User: How does this 63-residue minibinder sit on its target, the surface-adhesin protein E-like domain-containing protein from Sphingopyxis sp. QXT-31?

Target: MRAMMGMLAIAGAFGMAVPAMAQDWTFVTESDAGSVHYYDSASLKRSGGKVTFWSREDARNADVEDDYPLVSDALEEIDCAADKLRLIEIVDRDDQYQEVERFDFRSEVVWNAIAPNTVAASKRSAVCK

Starting binder: SEELEKEVEENAEAQQKVLEEQRQEIAEEHADEKDDPEVVAKLDRYQKPIDSMMRFLKIIFLQ

Predicted structure:
Amino acid sequence: MRAMMGMLAIAGAFGMAVPAMAQDWTFVTESDAGSVHYYDSASLKRSGGKVTFWSREDARNADVEDDYPLVSDALEEIDCAADKLRLIEIVDRDDQYQEVERFDFRSEVVWNAIAPNTVAASKRSAVCK
Amino acid sequence: SEELEKEVEENAEAQQKVLEEQRQEIAEEHADEKDDPEVVAKLDRYQKPIDSMMRFLKIIFLQ
């Protein structure tokens, strides 16, 4: 019967002052299944011919399986000279963009070739100069 | 670019195998507790990264 005390301690004041991090989601492509792919142009970091950036797949209106994440952000790196891409981290999100799961692949580096006419190729075109 | 698609599939399979070996190491570490719900849940948490990585790698293949 004292659960009301905890609600007062919630004091919504903690939620009011946190500014959003700057993001700039730029459209990359739409897949045949209907997923929309973006990259965060504000997250680009360039070094030695490589670029890291956050990408987003928005699958909310896509023809995908029931257990497919609604939104999935990935930290990616492209070696623009070698034309290869690796995955660093994934954050799966709900329809309010809140983190549901996070996966870190930094202990395991695998570089994949970028095939033509793929989502990866569209990302390369967008981020490599 | 059937050759590039095959290369991506082979690399994905190799990467999946490495992650499965990591999961197997955890399973062996807890072999005497394999029916413990906490151990079962821990092993499932190692499977989810494998599934997530495989989903991402298919991006190259779906186009």

Model: Its second helix lies across the target's strands, with binder Phe56 against target Ala74, Glu76, Leu85, Leu87 and Ile90. Binder Lys48 and Arg55 form salt bridges with target Glu101 and Asp92, respectively, while the first helix rests on a target loop. All structures and binding outcomes here are computed predictions, not measurements.

User: The first mutant puts leucine in place of binder Gln15, which rests on target Val110. Is that a predicted gain, loss or neutral for binding?

Model: Neutral, so the starting design remains the current lead. Leucine only grazes target Glu108 and Val110, suggesting that the original contact contributes little.

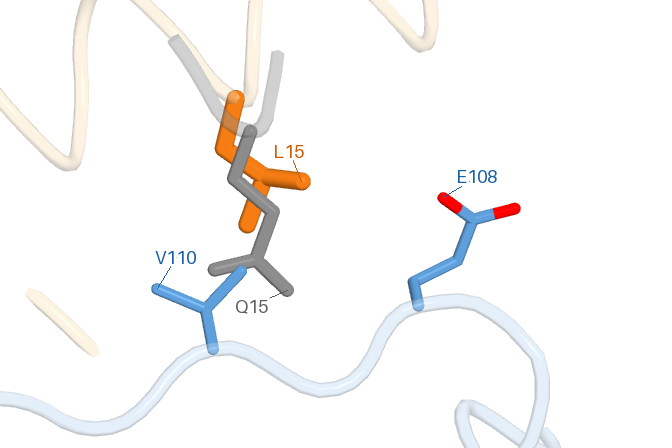
Leucine (orange) in place of binder Gln15 (gray), with target Glu108 and Val110 in blue. Here and below, any dashes link polar atoms that lie close in one sampled model; the discussion ignores those that don't recur across predictions.

User: Binder Val8 brushes target Asn112 and Ala113. Does leucine in its place give the target a stronger predicted partner?

Model: No, an equivalent one. Leucine reaches target Asn112 and binder Asn11 meets target Val110, apparently to little effect.

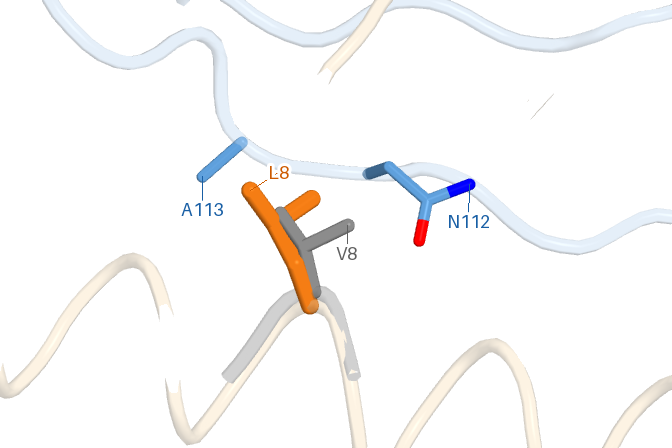
Leucine in place of binder Val8, with target Asn112 and Ala113.

User: Binder Met53 contacts target Leu87 and Phe105, while binder Gln63 skims the target around Asp32 and Thr118. Is predicted binding impaired by phenylalanine in place of both?

Model: Yes, impaired. The mutant has no reliable placement on the target, so contacts cannot show which change is responsible.

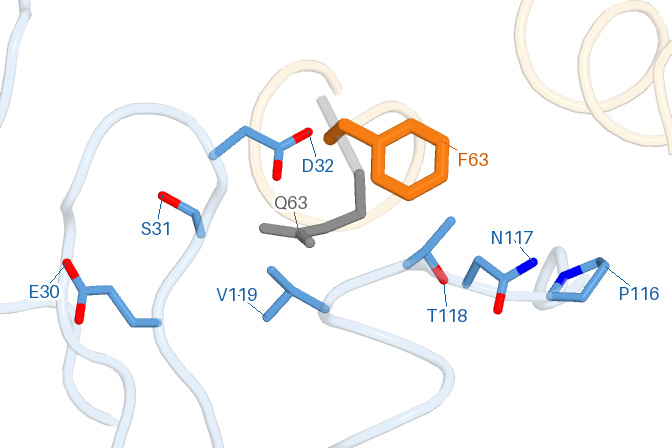
Phenylalanine in place of binder Gln63, with target Asp32, Asn117 and Thr118.

User: Label phenylalanine in place of binder Ser52, which touches target Phe103, as a predicted gain, loss or neutral.

Model: Loss. The binding position becomes uncertain, perhaps because the ring is too bulky for this arrangement.

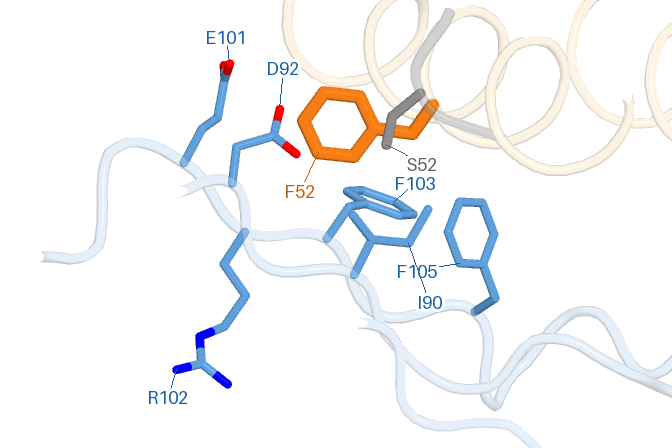
Phenylalanine in place of binder Ser52, with target Ile90, Asp92 and Phe103.

User: Does tryptophan in place of binder Phe56, on the patch around target Leu87 and Ile90, make a stronger predicted partner?

Model: No, a comparable one. Tryptophan keeps target Ala74 and Ile90 and hydrogen-bonds to target Ser72, while binder Leu57 and Ile60 take over target Leu87. Binder Leu19 loses target Glu108, so gains and losses may cancel.

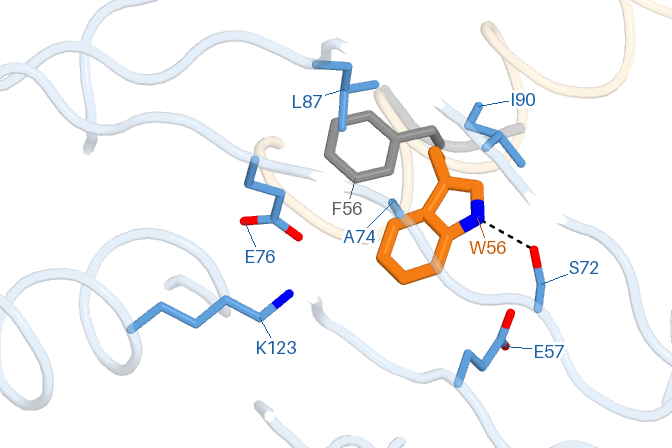
Tryptophan in place of binder Phe56, with target Ser72, Ala74 and Ile90.

User: Binder Leu4 touches target Ala115, and binder Gln15 touches target Val110. Is modelled binding impaired by methionine in place of Leu4 plus arginine in place of Gln15?

Model: Yes, impaired. Arginine forms a salt bridge with target Glu108, but methionine only skims the loop around target Ala115. Lost packing may outweigh the new charge pair, though neither change is isolated.

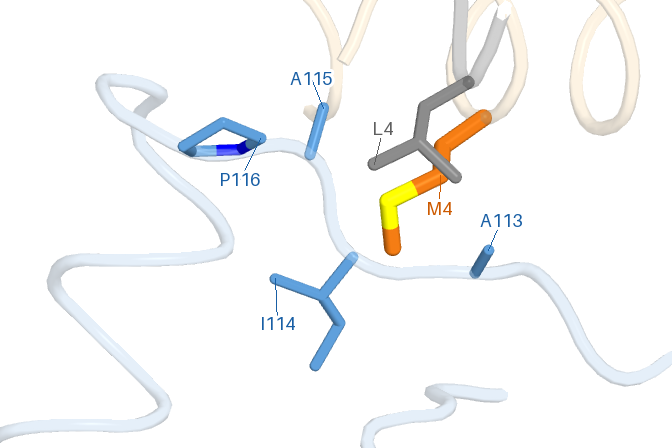
Methionine in place of binder Leu4, with target Ala113 through Pro116.

User: Next is arginine in place of binder Pro49, which touches target Phe103, with tyrosine in place of binder Phe56, beside target Glu76 and Leu87. Predicted gain, loss or neutral?

Model: A large gain, and this mutant becomes the current lead. Arginine lies against target Phe103 and Phe105, hydrogen-bonds to the target Asp104 backbone and pairs with target Glu108. Tyrosine keeps most of the ring contacts and hydrogen-bonds to target Glu76, although binder Lys48 loses its salt bridge. Both changes plausibly help by adding polar bonds to packing, but their shares cannot be separated.

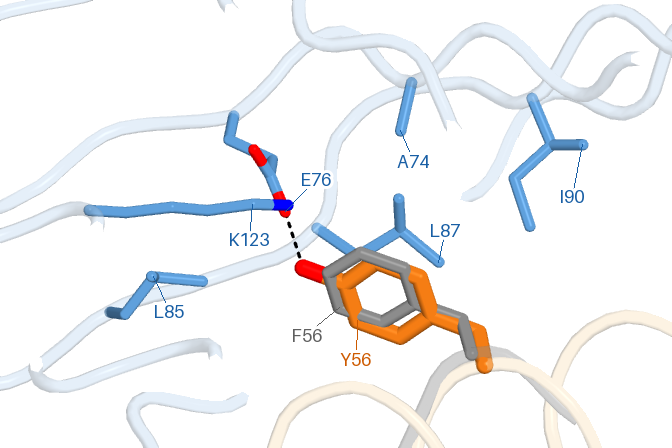
Tyrosine in place of binder Phe56, with target Glu76, Leu87 and Ile90.

User: Binder Tyr56 now holds that patch, and binder Leu57 grazes target Asn112. Do valine in place of Tyr56 and aspartate in place of Leu57 make a stronger predicted partner?

Model: No, a far weaker one. The binder sits differently, with valine at target Asp32 and aspartate hydrogen-bonding to target Thr29 and Ser122. Removing the ring while adding a neighbouring charge probably undoes the hydrophobic fit.

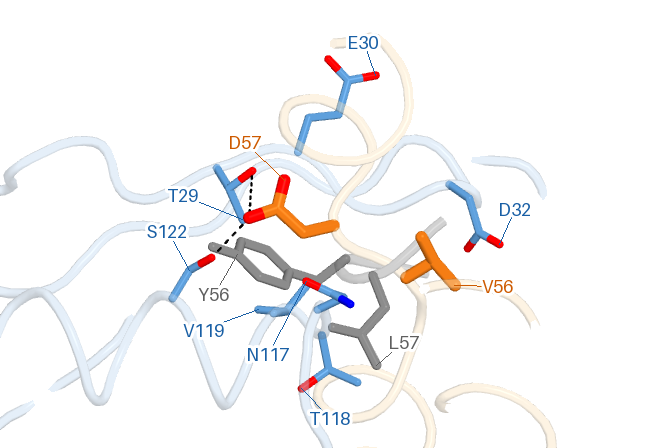
Valine and aspartate in place of binder Tyr56 and Leu57, with the old binder laid onto the new pose near target Thr29, Asp32 and Ser122.

User: Binder Arg49 spans target Phe103 to Glu108, and binder Phe61 contacts target Leu85, Asn112, Ala113 and Ala120. Is predicted binding impaired by leucine in place of Arg49 plus glutamine in place of Phe61?

Model: No, it's preserved. Leucine retains both target phenylalanines, glutamine bonds to the target Ala113 backbone, and binder Glu7 pairs with target Lys84. These may offset the lost arginine bonds.

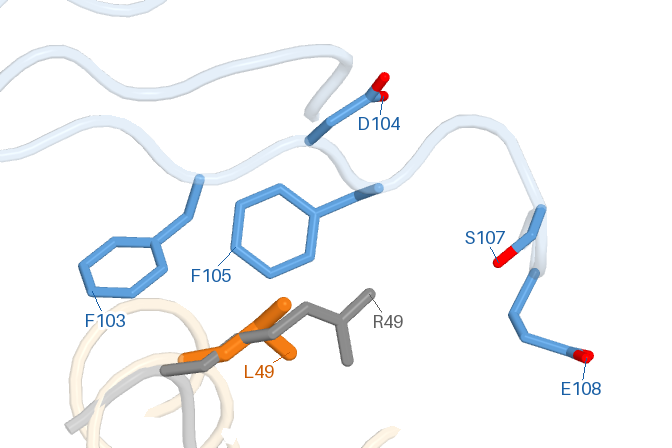
Leucine in place of binder Arg49, with target Phe103, Phe105 and Glu108.

User: In the current lead, Gln15 touches target Val110 and hydrogen-bonds to target Asn112. What is the predicted label for phenylalanine in its place?

Model: Neutral. The ring lies against target Glu108 and Val110, seemingly an even trade for the hydrogen bond.

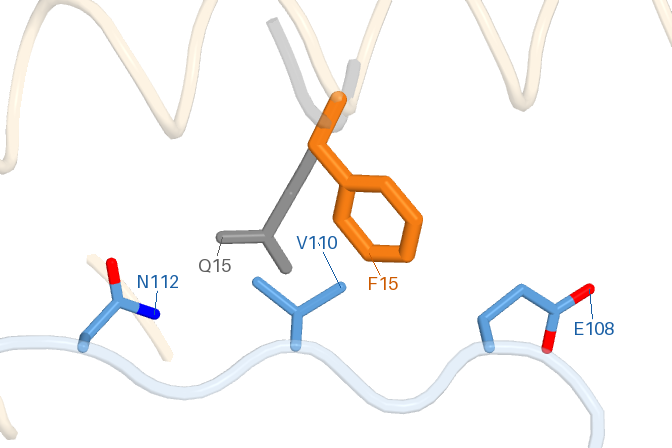
Phenylalanine in place of binder Gln15, with target Glu108, Val110 and Asn112.

User: Does serine in place of binder Asn11, which hardly reaches target Asn112, make a stronger predicted partner?

Model: No, an equivalent one. Serine hydrogen-bonds to that asparagine, which may simply replace a bond to water.

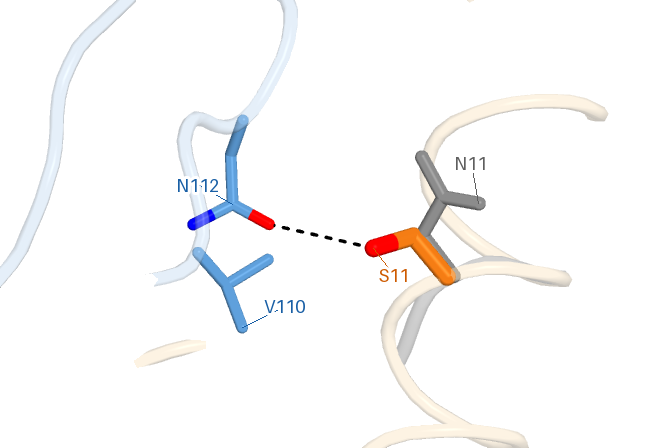
Serine in place of binder Asn11, with target Val110 and Asn112.

User: Is computed binding impaired by serine in place of binder Arg49, which engages target Phe103, Asp104, Phe105 and Glu108?

Model: Yes, impaired. Serine keeps only target Phe103, probably being too short to reach the rest.

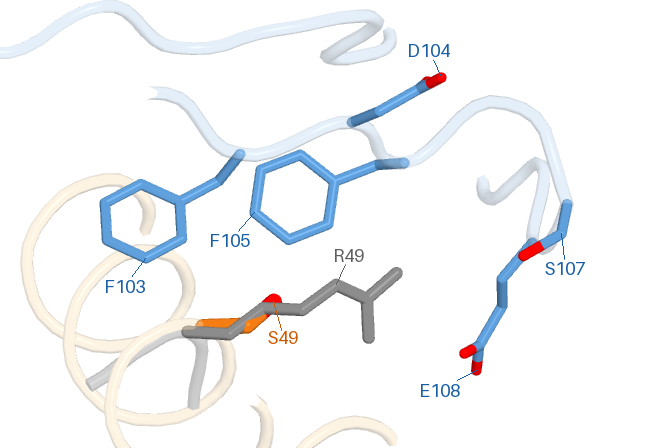
Serine in place of binder Arg49, with target Phe103, Asp104, Phe105 and Glu108.

User: Take tyrosine in place of binder Leu19, which touches target Glu108, with phenylalanine in place of binder Lys48, which touches target Phe103. Predicted gain, loss or neutral?

Model: A large loss. Both rings keep those partners, and binder Gln15 loses its bond to target Asn112. The contacts do not explain so steep a drop.

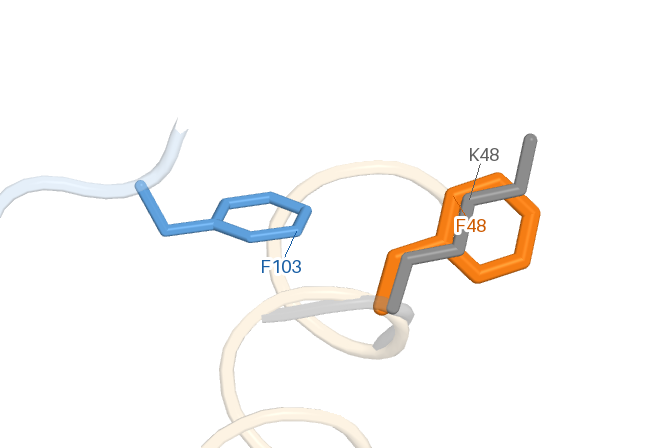
Phenylalanine in place of binder Lys48, with target Phe103.

User: Binder Arg45 pairs with target Glu101, bonds to the target Arg102 backbone and, like binder Ser52, touches target Phe103. Do valine in place of Arg45 and phenylalanine in place of Ser52 make a stronger predicted partner?

Model: No, a similar one. Valine makes little contact, but the ring meets target Pro69, Ile90, Asp92 and Phe103, and binder Lys48 regains target Glu101. The same phenylalanine hurts the starting design, so its effect seems to depend on its neighbours.

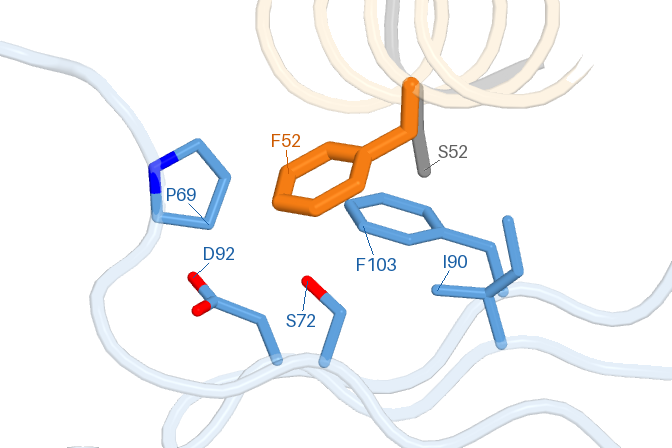
Phenylalanine in place of binder Ser52, with target Pro69, Ile90, Asp92 and Phe103.

User: Is predicted binding impaired by tyrosine in place of binder Arg49, with its salt bridge to target Glu108?

Model: No, it's preserved. Tyrosine lies against target Phe103, Phe105 and Glu108, and binder Lys48 pairs with target Glu101. Hydrophobic contact likely compensates for arginine's polar bonds.

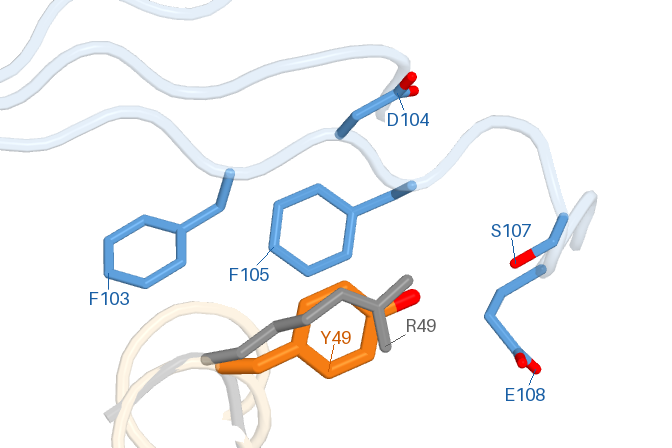
Tyrosine in place of binder Arg49, with target Phe103, Phe105 and Glu108.

User: And the predicted label for glutamine in place of binder Arg49, on those same target residues?

Model: Loss. Glutamine keeps both target phenylalanines and the backbone bond, and binder Lys48 again pairs with target Glu101, but the bridge to target Glu108 is gone. This position seems to need either arginine's charge or a sizeable hydrophobic surface.

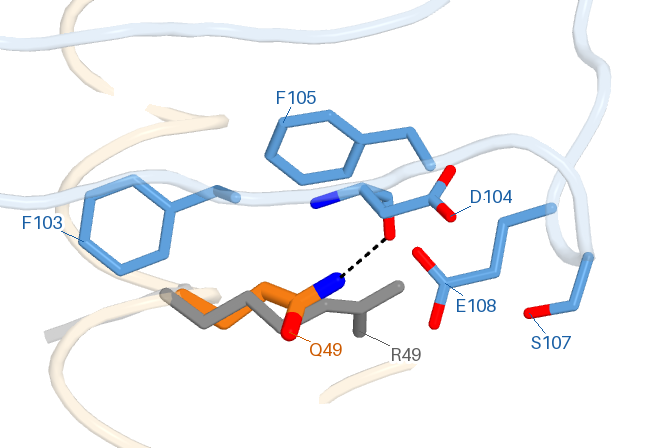
Glutamine in place of binder Arg49, with target Phe103, Asp104 and Phe105.

User: Binder Phe61 sits by target Leu85 and Ala120, and binder Gln63 brushes target Asn117 through Val119. Do histidine in place of Phe61 and methionine in place of Gln63 make a stronger predicted partner?

Model: No, an equivalent one. Histidine gives up most of the packing, while methionine touches target Asn117 and forms a backbone hydrogen bond with target Asp32, possibly balancing the loss.

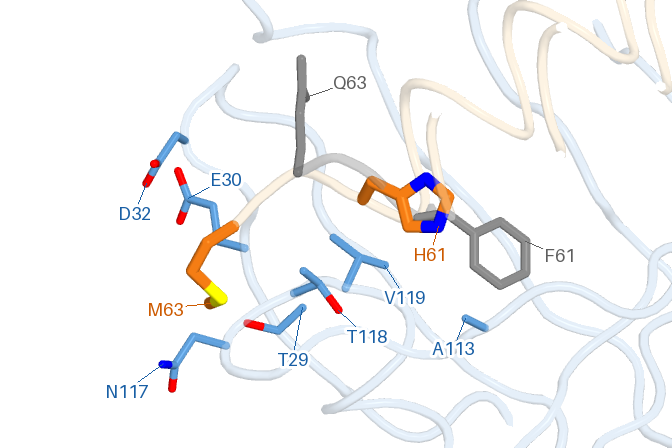
Histidine and methionine in place of binder Phe61 and Gln63, with target Asp32, Ala113 and Asn117.

User: Binder Glu21 has no consistent target contact. Is modelled binding impaired by lysine in its place?

Model: Not at all; it's greatly enhanced in the prediction, and this becomes the current lead. Lysine makes no lasting contact either, but the binder shifts. Its Asn11 gains target Val110 and Asn112, and its Gln15 gains target Phe105, while its Leu4 and Val8 lose contacts. The charge reversal may suit this acidic target surface, though no direct contact explains it.

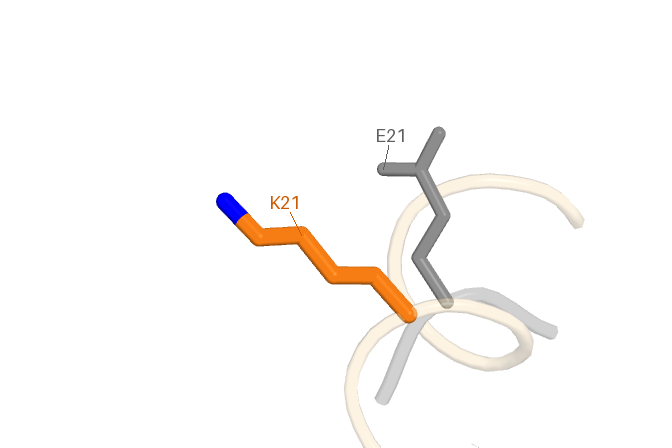
Lysine in place of binder Glu21, with the old binder laid onto the new pose and no target residue close enough to draw.

User: Binder Leu19 now rests on target Phe103 and Phe105. Is valine in its place a predicted gain, loss or neutral?

Model: Neutral, so leucine stays. Valine touches both rings, suggesting that a smaller hydrophobic side chain suffices.

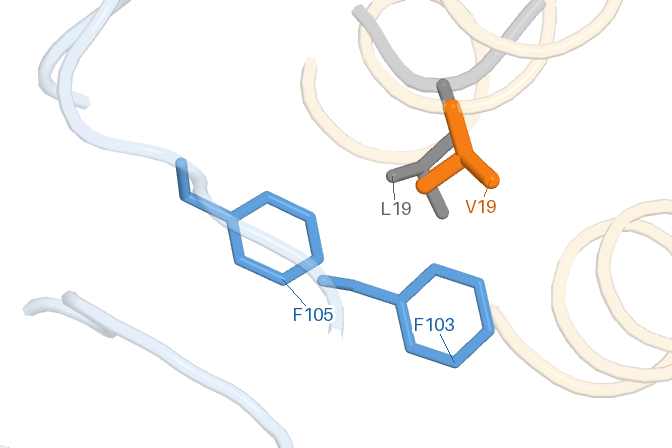
Valine in place of binder Leu19, with target Phe103 and Phe105.

User: Which design is best overall?

Model: The binder carrying Lys21, Arg49 and Tyr56, which has a confidently modelled interface and is predicted to bind far better than the start.

Final binder: SEELEKEVEENAEAQQKVLEKQRQEIAEEHADEKDDPEVVAKLDRYQKRIDSMMRYLKIIFLQ

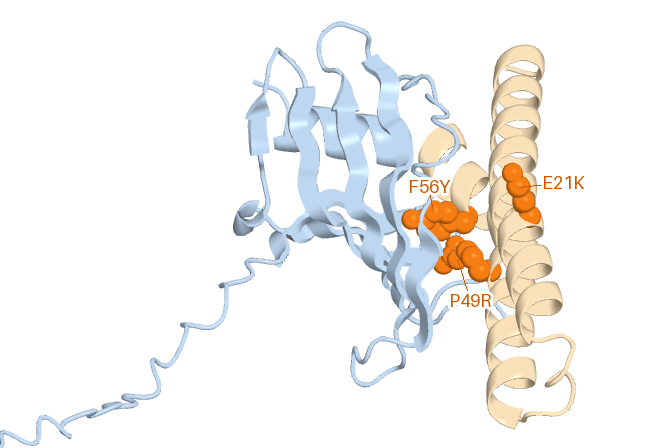
The final complex, with the target pale blue, the binder pale orange and the changed side chains as orange spheres.

User: What does this target want from a binder?

Model: The predictions favor hydrophobic packing edged with positive charge. At binder position 56 they favor an aromatic ring, which in the final pose meets target Glu57, Tyr68, Leu87 and Ile90. At binder position 49 they favor arginine, now against target Ile90 and Phe103 and paired with target Asp92. Before the shift, tyrosine also serves there, as does leucine alongside a second change.

Binder Leu19, Tyr46 and Met53 cover the target's Phe103 and Phe105 between them, and binder Ile60 and Phe61 cover target Ala120. Binder Lys42 and Arg45 pair with target Glu101, and lysine is favored at binder position 21 even without contact.

The predictions disfavor serine or glutamine at binder position 49, and losing the ring at 56 while adding aspartate at 57. They also caution against assuming that more bulk helps: paired aromatic changes at binder positions 19 and 48, or 53 and 63, both fare worse.